User: The site on this target, a carrier domain-containing protein from Hyphomicrobiales, includes the serine where such domains typically hold their phosphopantetheine arm.

The target is: MTIETRRIVVDALQKAMGTFDNSELSARLNDPAGNVALSELGLDSLTGIEWCMEIETATGLELDPAVLGRLDTLSAFVAHVAGRIEAK

The starting nanobody is: QVQLVESGGGLVQAGGSLRLSCAASGSTFSLKMMGWYRQAPGKQRDFLAVIKNTGRTPYADSVKGRFTISRDNAKNTAYLQMNSLKVEDTAVYYCAAKESKIGSKTYWGQGTQVTVSS

Folding the sequences together gives this model.
């Protein structure tokens, strides 16, 4: 469940931001146990909104993009999305 | 090289309305998202609304019900209709856009001043 949710979230990120030049960051993104701080992604506000919209397209959820400002890590965001899927 | 030019700002009394326009030029691709932000003196730039090419229009809670975003795709122009304006809506309003390609960057306009007097 969480591993599949992480893949959905990371695929959506790639749609919003494209491919990362940093191969070390890219490897951590694609590793189910990879530790990624959201601050490493270089998101601006509109790109964060786009990321959430791509996740909504894949999952049918409604997400509040403001949650990205309250979370520190990719794993925390994945857990948030997984929780929203389970509550549906 | 997308260039965004905002217009329609000005001085308005509380309770009044304004309509902002954001004209985009120089895009090789269609624009998948156009949005509005504002920044009051001494504050961070705040999200207000975005319109996606699919027609979805998320709004910030602070403006939901009072502001309406729309776009005219033939003119590559986004609009922000602002009703029931309050003194706290006083800010520089910025347009933002992303092109319809993977990993497109965000383009910003230079801003238009909106001043709401009591």
């Amino acid at each position: 469940m969480t591993i599949e949710t992480r893949r959905i979230v990371v695929d959506a990120l790639q749609k919003a931001m494209g491919t990362f030049d940093n191969s070390e960051l890219s490897a951590r993104l694609n590793d189910p146990a990879g530790n990624v701080a959201l601050s490493e992604l270089g998101l601006d506000s509109l790109t964060g909104i786009e990321w959430c919209m791509e996740i909504e397209t894949a999952t049918g959820l409604e997400l509040d993009p403001a949650v990205l400002g309250r979370l520190d890590t990719l794993s925390a965001f994945v857990a948030h999305v997984a929780g929203r899927i389970e509550a549906k | 090289q997308v260039q965004l030019v905002e217009s329609g700002g000005g001085l308005v009394q509380a309770g009044g309305s304004l309509r902002l326009s954001c004209a985009a030029s120089g895009s090789t691709f269609s624009l998948k998202m156009m949005g509005w932000y504002r920044q009051a003196p001494g504050k961070q730039r705040d999200f207000l609304a975005v319109i996606k090419n699919t027609g979805r229009t998320p709004y910030a809670d602070s403006v939901k019900g009072r502001f309406t975003i729309s776009r005219d795709n033939a003119k590559n122009t986004a609009y922000l209709q602002m009703n029931s304006l309050k003194v706290e809506d006083t800010a520089v309003y910025y347009c933002a856009a992303k092109e319809s390609k993977i990993g497109s960057k965000t383009y910003w306009g230079q801003g238009t001043q909106v001043t709401v007097s009591s």

How do they meet?

Expert: All structures and outcomes here are computed predictions, untested by experiment. With each chain numbered sequentially, binder Y37 hydrogen-bonds to that serine, target S45. Beside it, target L46, I49 and M53 form a hydrophobic strip flanked by acidic D44, E50, E54 and E56. Each round mutates the parent, the best design so far.

User: Round 1 makes M33Y and I102D. Binder M33, in CDR1, rests on target L46, I49 and E50, and I102, in CDR3, on target K15. Is it true that recognition would suffer?

Expert: True, predicted recognition is badly impaired, and no reliable pose emerges. Tyrosine may crowd the strip, or aspartate may suit an acidic target poorly.

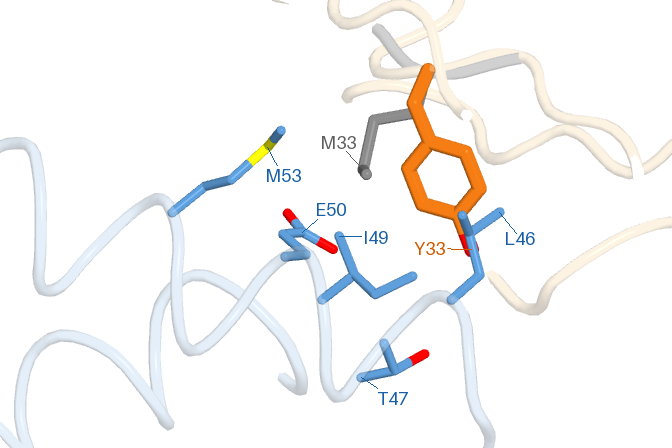
M33Y laid onto the parent's pose, with the old side chain gray, the new one orange, and target residues including L46, I49 and E50 blue. These views use one predicted model apiece and draw its polar contacts as dashes; the text counts only contacts that most of the models share.

User: Round 2 tries G103H in CDR3, where glycine grazes target K15 through G18. Which way does binding move?

Expert: Downward, in the prediction. The pose is uncertain, so contacts cannot explain it, though this loop may favor glycine's flexibility.

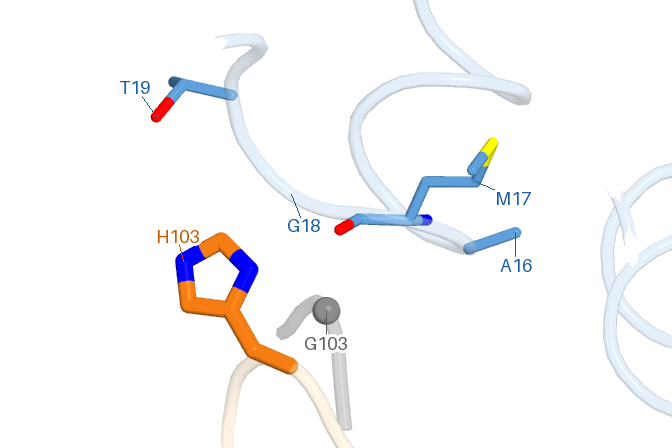
G103H beside target A16, M17, G18 and T19.

User: Round 3 brings S30P in CDR1, where serine has no lasting target contact. Does it improve on the parent?

Expert: Yes, predicted binding improves, and this becomes the parent. Proline makes no steady contact either, but binder R56 now lies against target E56 and E62 and hydrogen-bonds to the L63 backbone. Proline restricts the backbone and may help indirectly by stiffening CDR1.

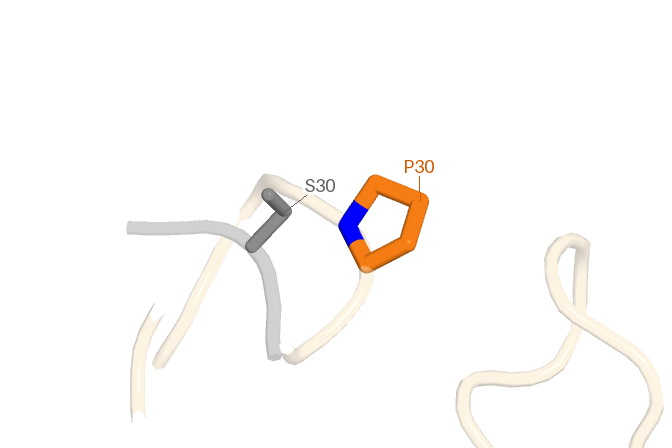
S30P, with no target residue close enough to draw.

User: Round 4 puts G103H on this parent, whose glycine still skims target K15 through G18. Would you expect a looser hold?

Expert: Yes, the modelled hold is far looser. Histidine only brushes target M17, while binder R56 loses target E62 and L63, and binder K98 packs less against target E50. Here the ring seems to disturb the fit without finding a partner.

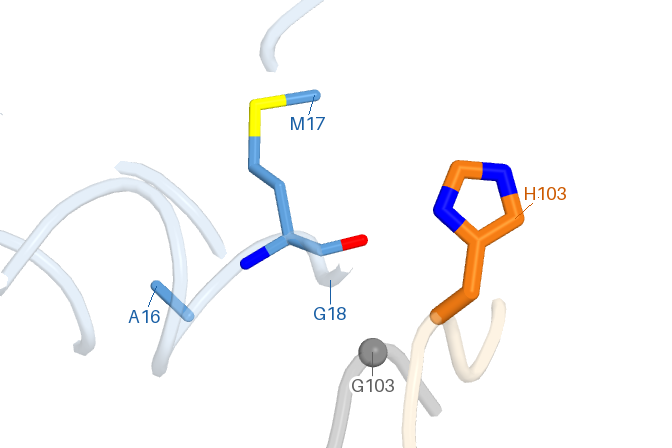
G103H near target A16, M17 and G18.

User: Round 5 is K101R in CDR3, where lysine has no stable contact. Does it gain or lose affinity?

Expert: It loses predicted affinity. Arginine keeps the charge and also finds no partner, while binder R56 stops packing against target E56. The contacts offer no clear cause.

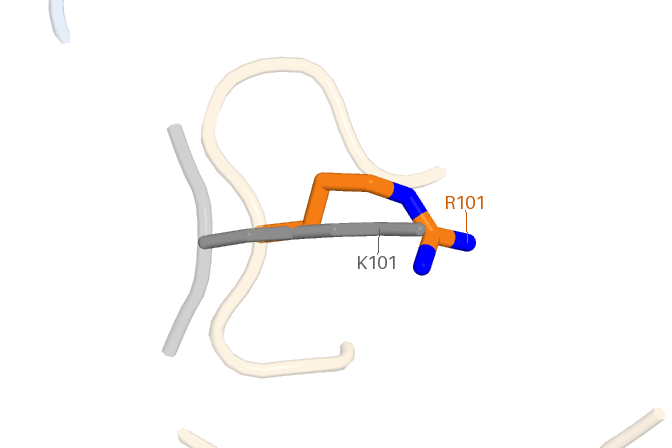
K101R, with no target residue in drawing range.

User: Round 6 pairs K32R with R56L. Binder K32 forms a salt bridge with target E50. R56, in CDR2, forms one with target E56 and also reaches E62 and L63. True or false: affinity rises.

Expert: False; predicted affinity falls sharply, with no dependable pose. Leucine cannot form a salt bridge, and arginine changes the geometry at position 32. Either could matter.

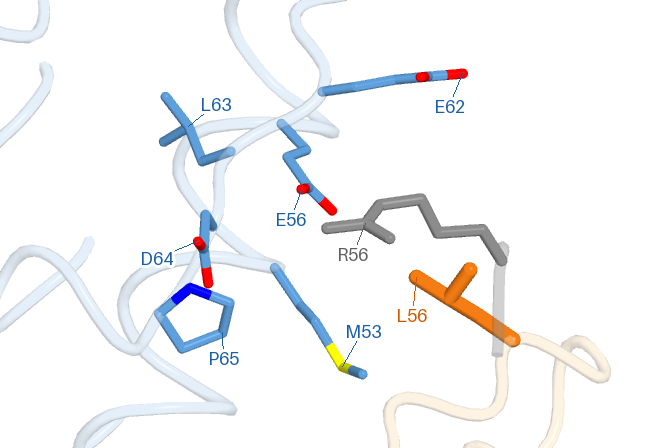
R56L among target M53, E56, E62 and L63.

User: Round 7 combines M33L and G103Y. Binder M33 sits on target L46 and E50, and G103 grazes K15 through G18. Would recognition be impaired?

Expert: Yes, severely, by prediction. Binder Y103 meets target G18 and hydrogen-bonds to T19, but L33 trades target L46 for M53, and binder I102 leaves target K15. Branched leucine may fit less well than flexible methionine, although neither mutation is isolated.

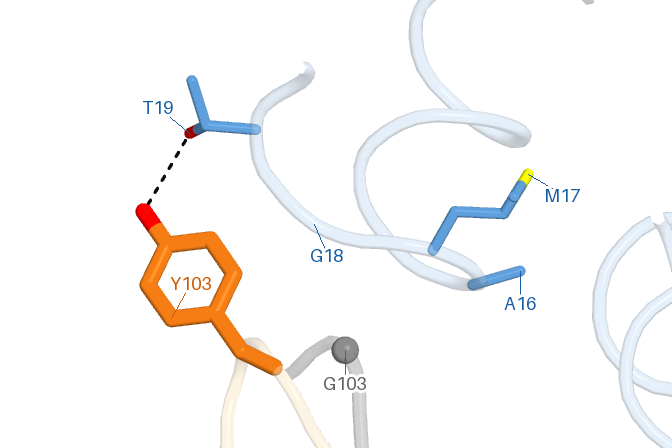
G103Y beside target M17, G18 and T19.

User: Round 8 makes A97D at the base of CDR3, where alanine lightly touches target L46. Which direction does binding take?

Expert: Steeply downward in the prediction, with no trustworthy pose. A charge beside a hydrophobic leucine is probably costly to bury.

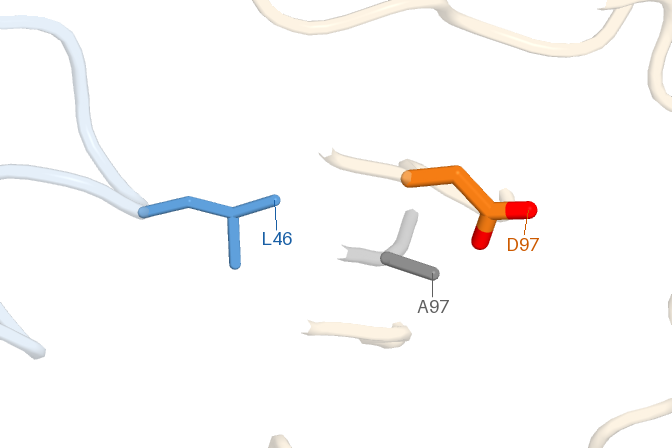
A97D next to target L46.

User: Round 9 has K52H and G103S. Binder K52, in CDR2, lies along target M53 and pairs with E54, while G103 skims K15 through G18. Is binding better than the parent's?

Expert: No, computed binding declines greatly. Binder H52 keeps target M53 but loses the salt bridge, and S103 has no steady contact. Binder Y37 also loses its hydrogen bond to the target L46 backbone. Shorter, mostly neutral histidine is a plausible cause, but serine may contribute.

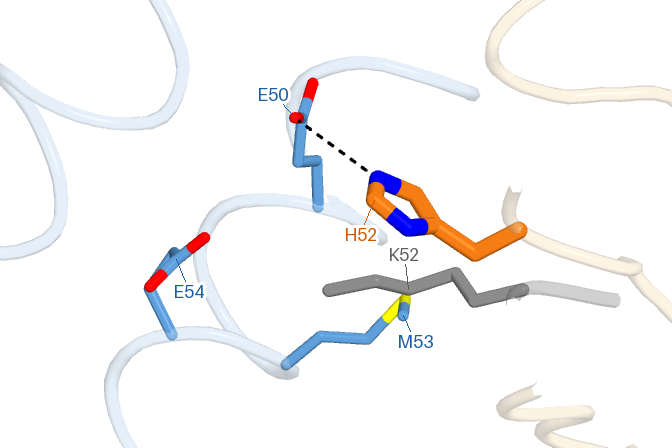
K52H facing target E50, M53 and E54.

User: Round 10 joins A97M and T106Q in CDR3. Binder A97 brushes target L46, and T106 touches L46 and hydrogen-bonds to D44. Should the hold loosen?

Expert: Yes, the predicted hold loosens greatly. Binder Q106 hydrogen-bonds to target D44, S45 and L46, while M97 still only brushes L46. However, binder Y37 loses its backbone hydrogen bond to that leucine, and V50 loses touch with it. The added bulk may shift the fit more than the new bonds repay.

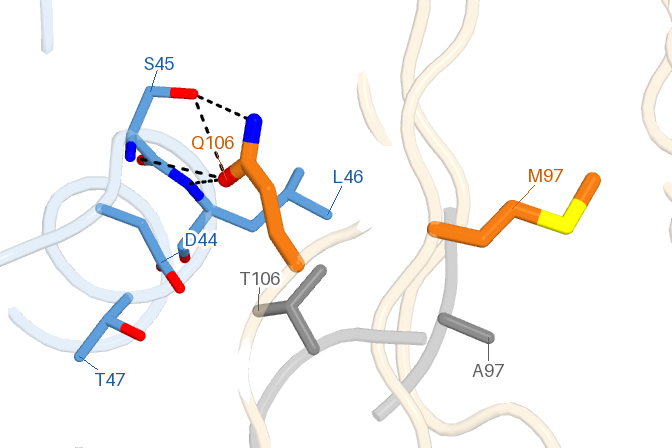
T106Q and A97M around target D44, S45, L46 and T47.

User: Round 11 combines P58K and G103H. Binder P58, in CDR2, grazes target M53, and G103 grazes K15 through G18. Is affinity gained or lost?

Expert: Predicted affinity is gained, and both mutations carry forward. Binder K58 lies against target M53 and P65, pairs with E56 and takes over the L63 backbone hydrogen bond from binder R56. Binder H103 hydrogen-bonds to the backbone of target M17 and T19, and binder K64 pairs with target E62. Since G103H alone hurts this same parent, lysine makes the difference, perhaps by settling a pose that accommodates histidine. P58K alone is untested.

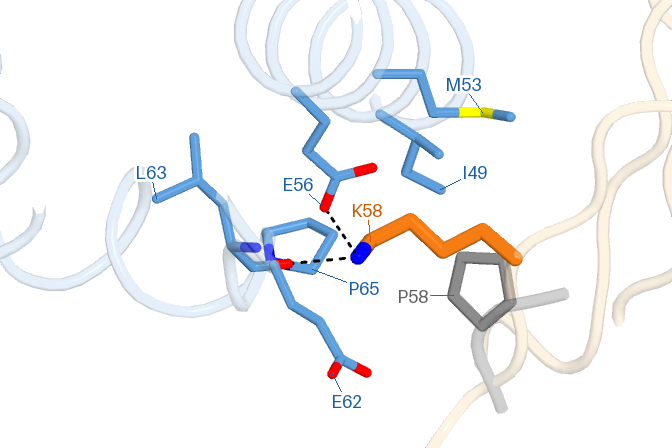
P58K among target M53, E56, L63 and P65.

User: Round 12 makes V50M and K98F. Binder V50, in CDR2, covers target I49 and M53. K98, in CDR3, touches L46, hydrogen-bonds to T47 and pairs with E50. True or false: affinity gets a boost.

Expert: False; expected affinity drops steeply, and the pose is unresolved. Phenylalanine can replace neither of lysine's polar interactions, and methionine may overfill valine's space.

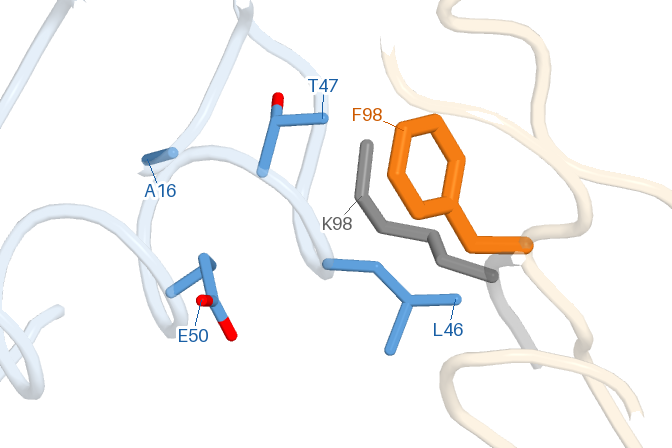
K98F near target A16, L46, T47 and E50.

User: Round 13 is I102V, where isoleucine now just brushes target G18. Is it true that this impairs recognition?

Expert: Not true; predicted recognition stays about level, and the parent is retained. Valine lightly touches target M17 and G18, so isoleucine's extra carbon apparently contributes little.

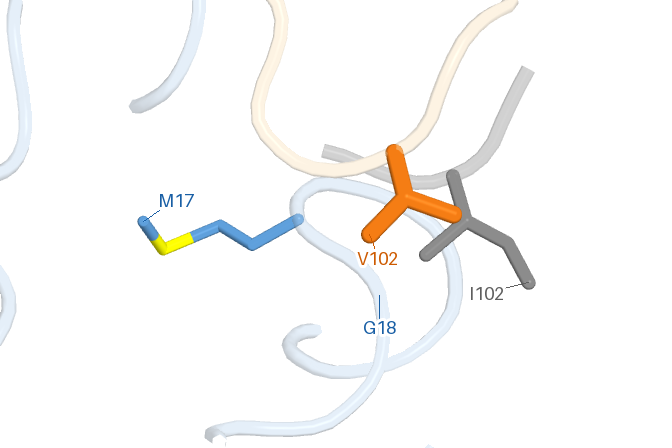
I102V beside target M17 and G18.

User: Round 14 brings V50Y and R56Y. Binder V50 contacts target I49 and M53, and R56 leans on M53. Where does binding go?

Expert: Far down, by prediction, with no credible pose. The rings may crowd the helix, and losing arginine removes positive charge near an acidic patch.

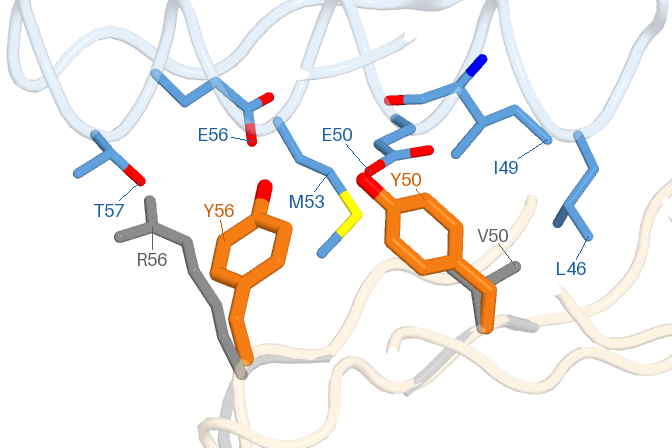
V50Y and R56Y laid onto the parent's pose near target I49, M53 and E56.

User: Round 15 pairs M33G with T106V. Binder M33 covers target L46, I49 and E50, while T106 touches L46 and hydrogen-bonds to D44. Does this beat the parent?

Expert: No, modelled binding is much weaker. Binder G33 hardly reaches target L46 and E50, and V106 stays against D44 and L46 but has no hydroxyl to offer. Lost packing and the lost hydrogen bond could both count.

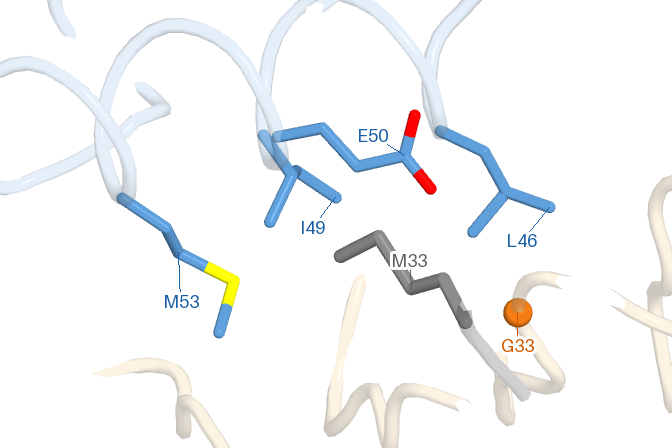
M33G over target L46, I49, E50 and M53.

User: Round 16 tries M33W alone, replacing the methionine on target L46, I49 and E50. Would you expect the hold to slacken?

Expert: Yes, the predicted hold slackens greatly. Tryptophan hydrogen-bonds to target E50 and meets M53 but leaves L46 and I49. Binder Y37 loses its bond to the L46 backbone, and binder V50 loses I49. With leucine and glycine also missing some of methionine's contacts, this suggests that shape matters more than size here.

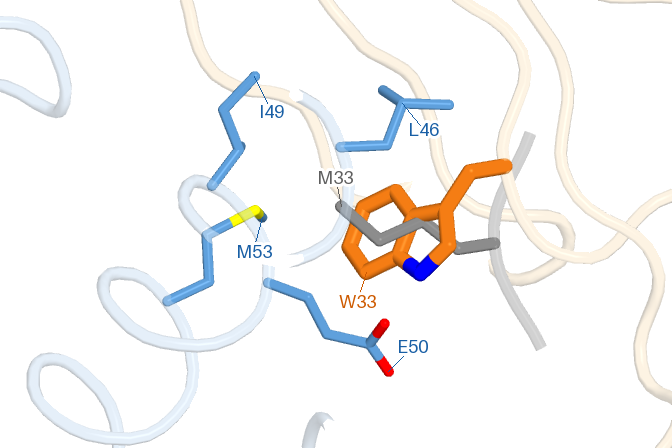
M33W by target L46, I49, E50 and M53.

User: Round 17 makes S100D and I102P in CDR3. Binder S100 has no steady contact, and I102 skims target G18. Does the variant gain or lose affinity?

Expert: It gains predicted affinity and becomes the parent. Binder D100 has no steady partner, and P102 only grazes target M17 and G18. However, binder H103 now nestles against target M17 and F20, with a backbone-to-backbone hydrogen bond to M17. The pair may shape the loop to present histidine, though their shares cannot be separated.

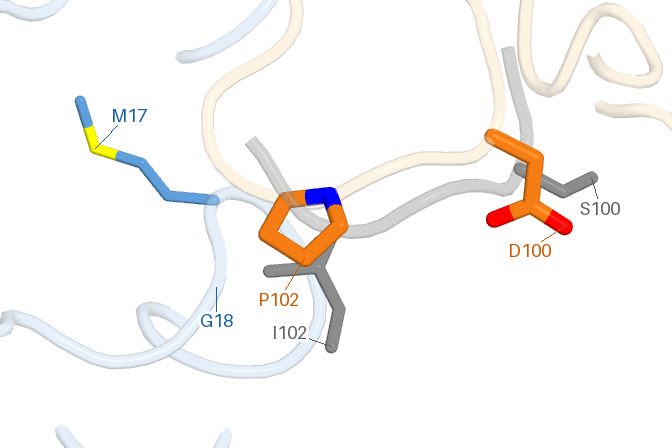
I102P and S100D near target M17 and G18.

User: Round 18 combines A96Y and P102L. Binder A96, at the base of CDR3, brushes target L46, and P102 brushes M17 and G18. True or false: affinity goes up.

Expert: False; computed affinity falls a long way. Binder Y96 presses against target L46, but binder M33 loses that leucine, K32 loses its salt bridge to target E50, and L102 has no steady contact. Tyrosine may displace its neighbors, and removing proline may relax the loop.

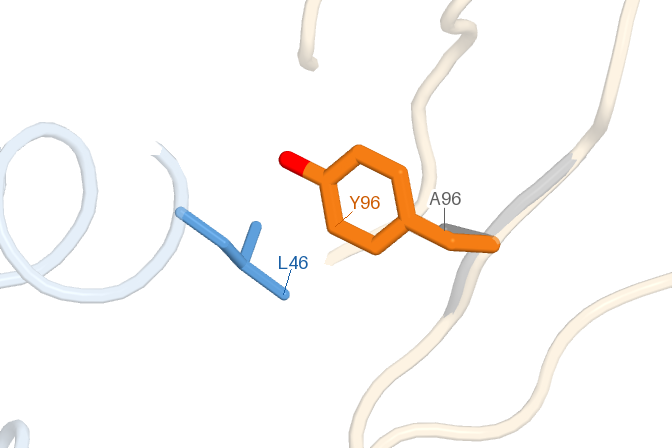
A96Y near target L46, with the old binder laid onto the new pose.

User: Which design is best overall?

Expert: The round 17 design, carrying S30P, P58K, S100D, I102P and G103H. Its predicted binding is far better than the start's, and its interface is modelled with confidence.

Its sequence is: QVQLVESGGGLVQAGGSLRLSCAASGSTFPLKMMGWYRQAPGKQRDFLAVIKNTGRTKYADSVKGRFTISRDNAKNTAYLQMNSLKVEDTAVYYCAAKEDKPHSKTYWGQGTQVTVSS

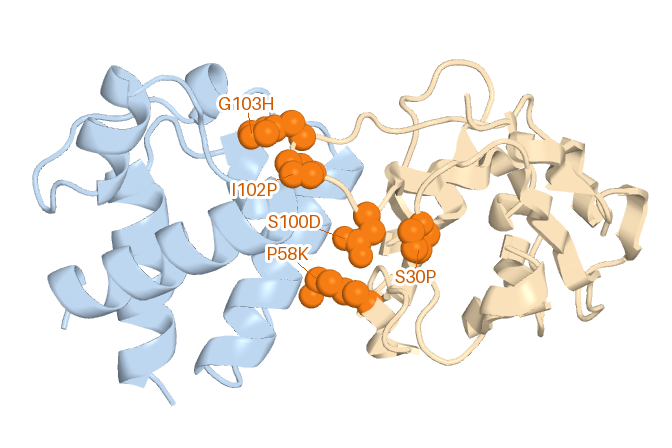
The final complex, with the target pale blue, the binder pale orange, and side chains that differ from the start as orange spheres.

User: What does this target want from a binder?

Expert: The predictions favor a snug hydrophobic cover for target L46, I49 and M53, supplied by binder M33, F47 and V50. Binder Y37 and T106 add hydrogen bonds around target D44, S45 and L46.

They also favor long, positive side chains facing the acids: binder K32 and K98 at target E50, K52 at E54, R56 and K58 at E56, and K64 at E62. Binder H103 suits target M17 through F20, but only with support such as K58. Prolines at binder 30 and 102 feature in improved designs, possibly by shaping loops.

The predictions disfavor replacing binder M33, putting charge or bulk at 96 and 97, enlarging V50, and giving up salt bridges, though much of that evidence comes from paired mutations. New hydrogen bonds appear to be a poor trade when they disturb the fit around target L46.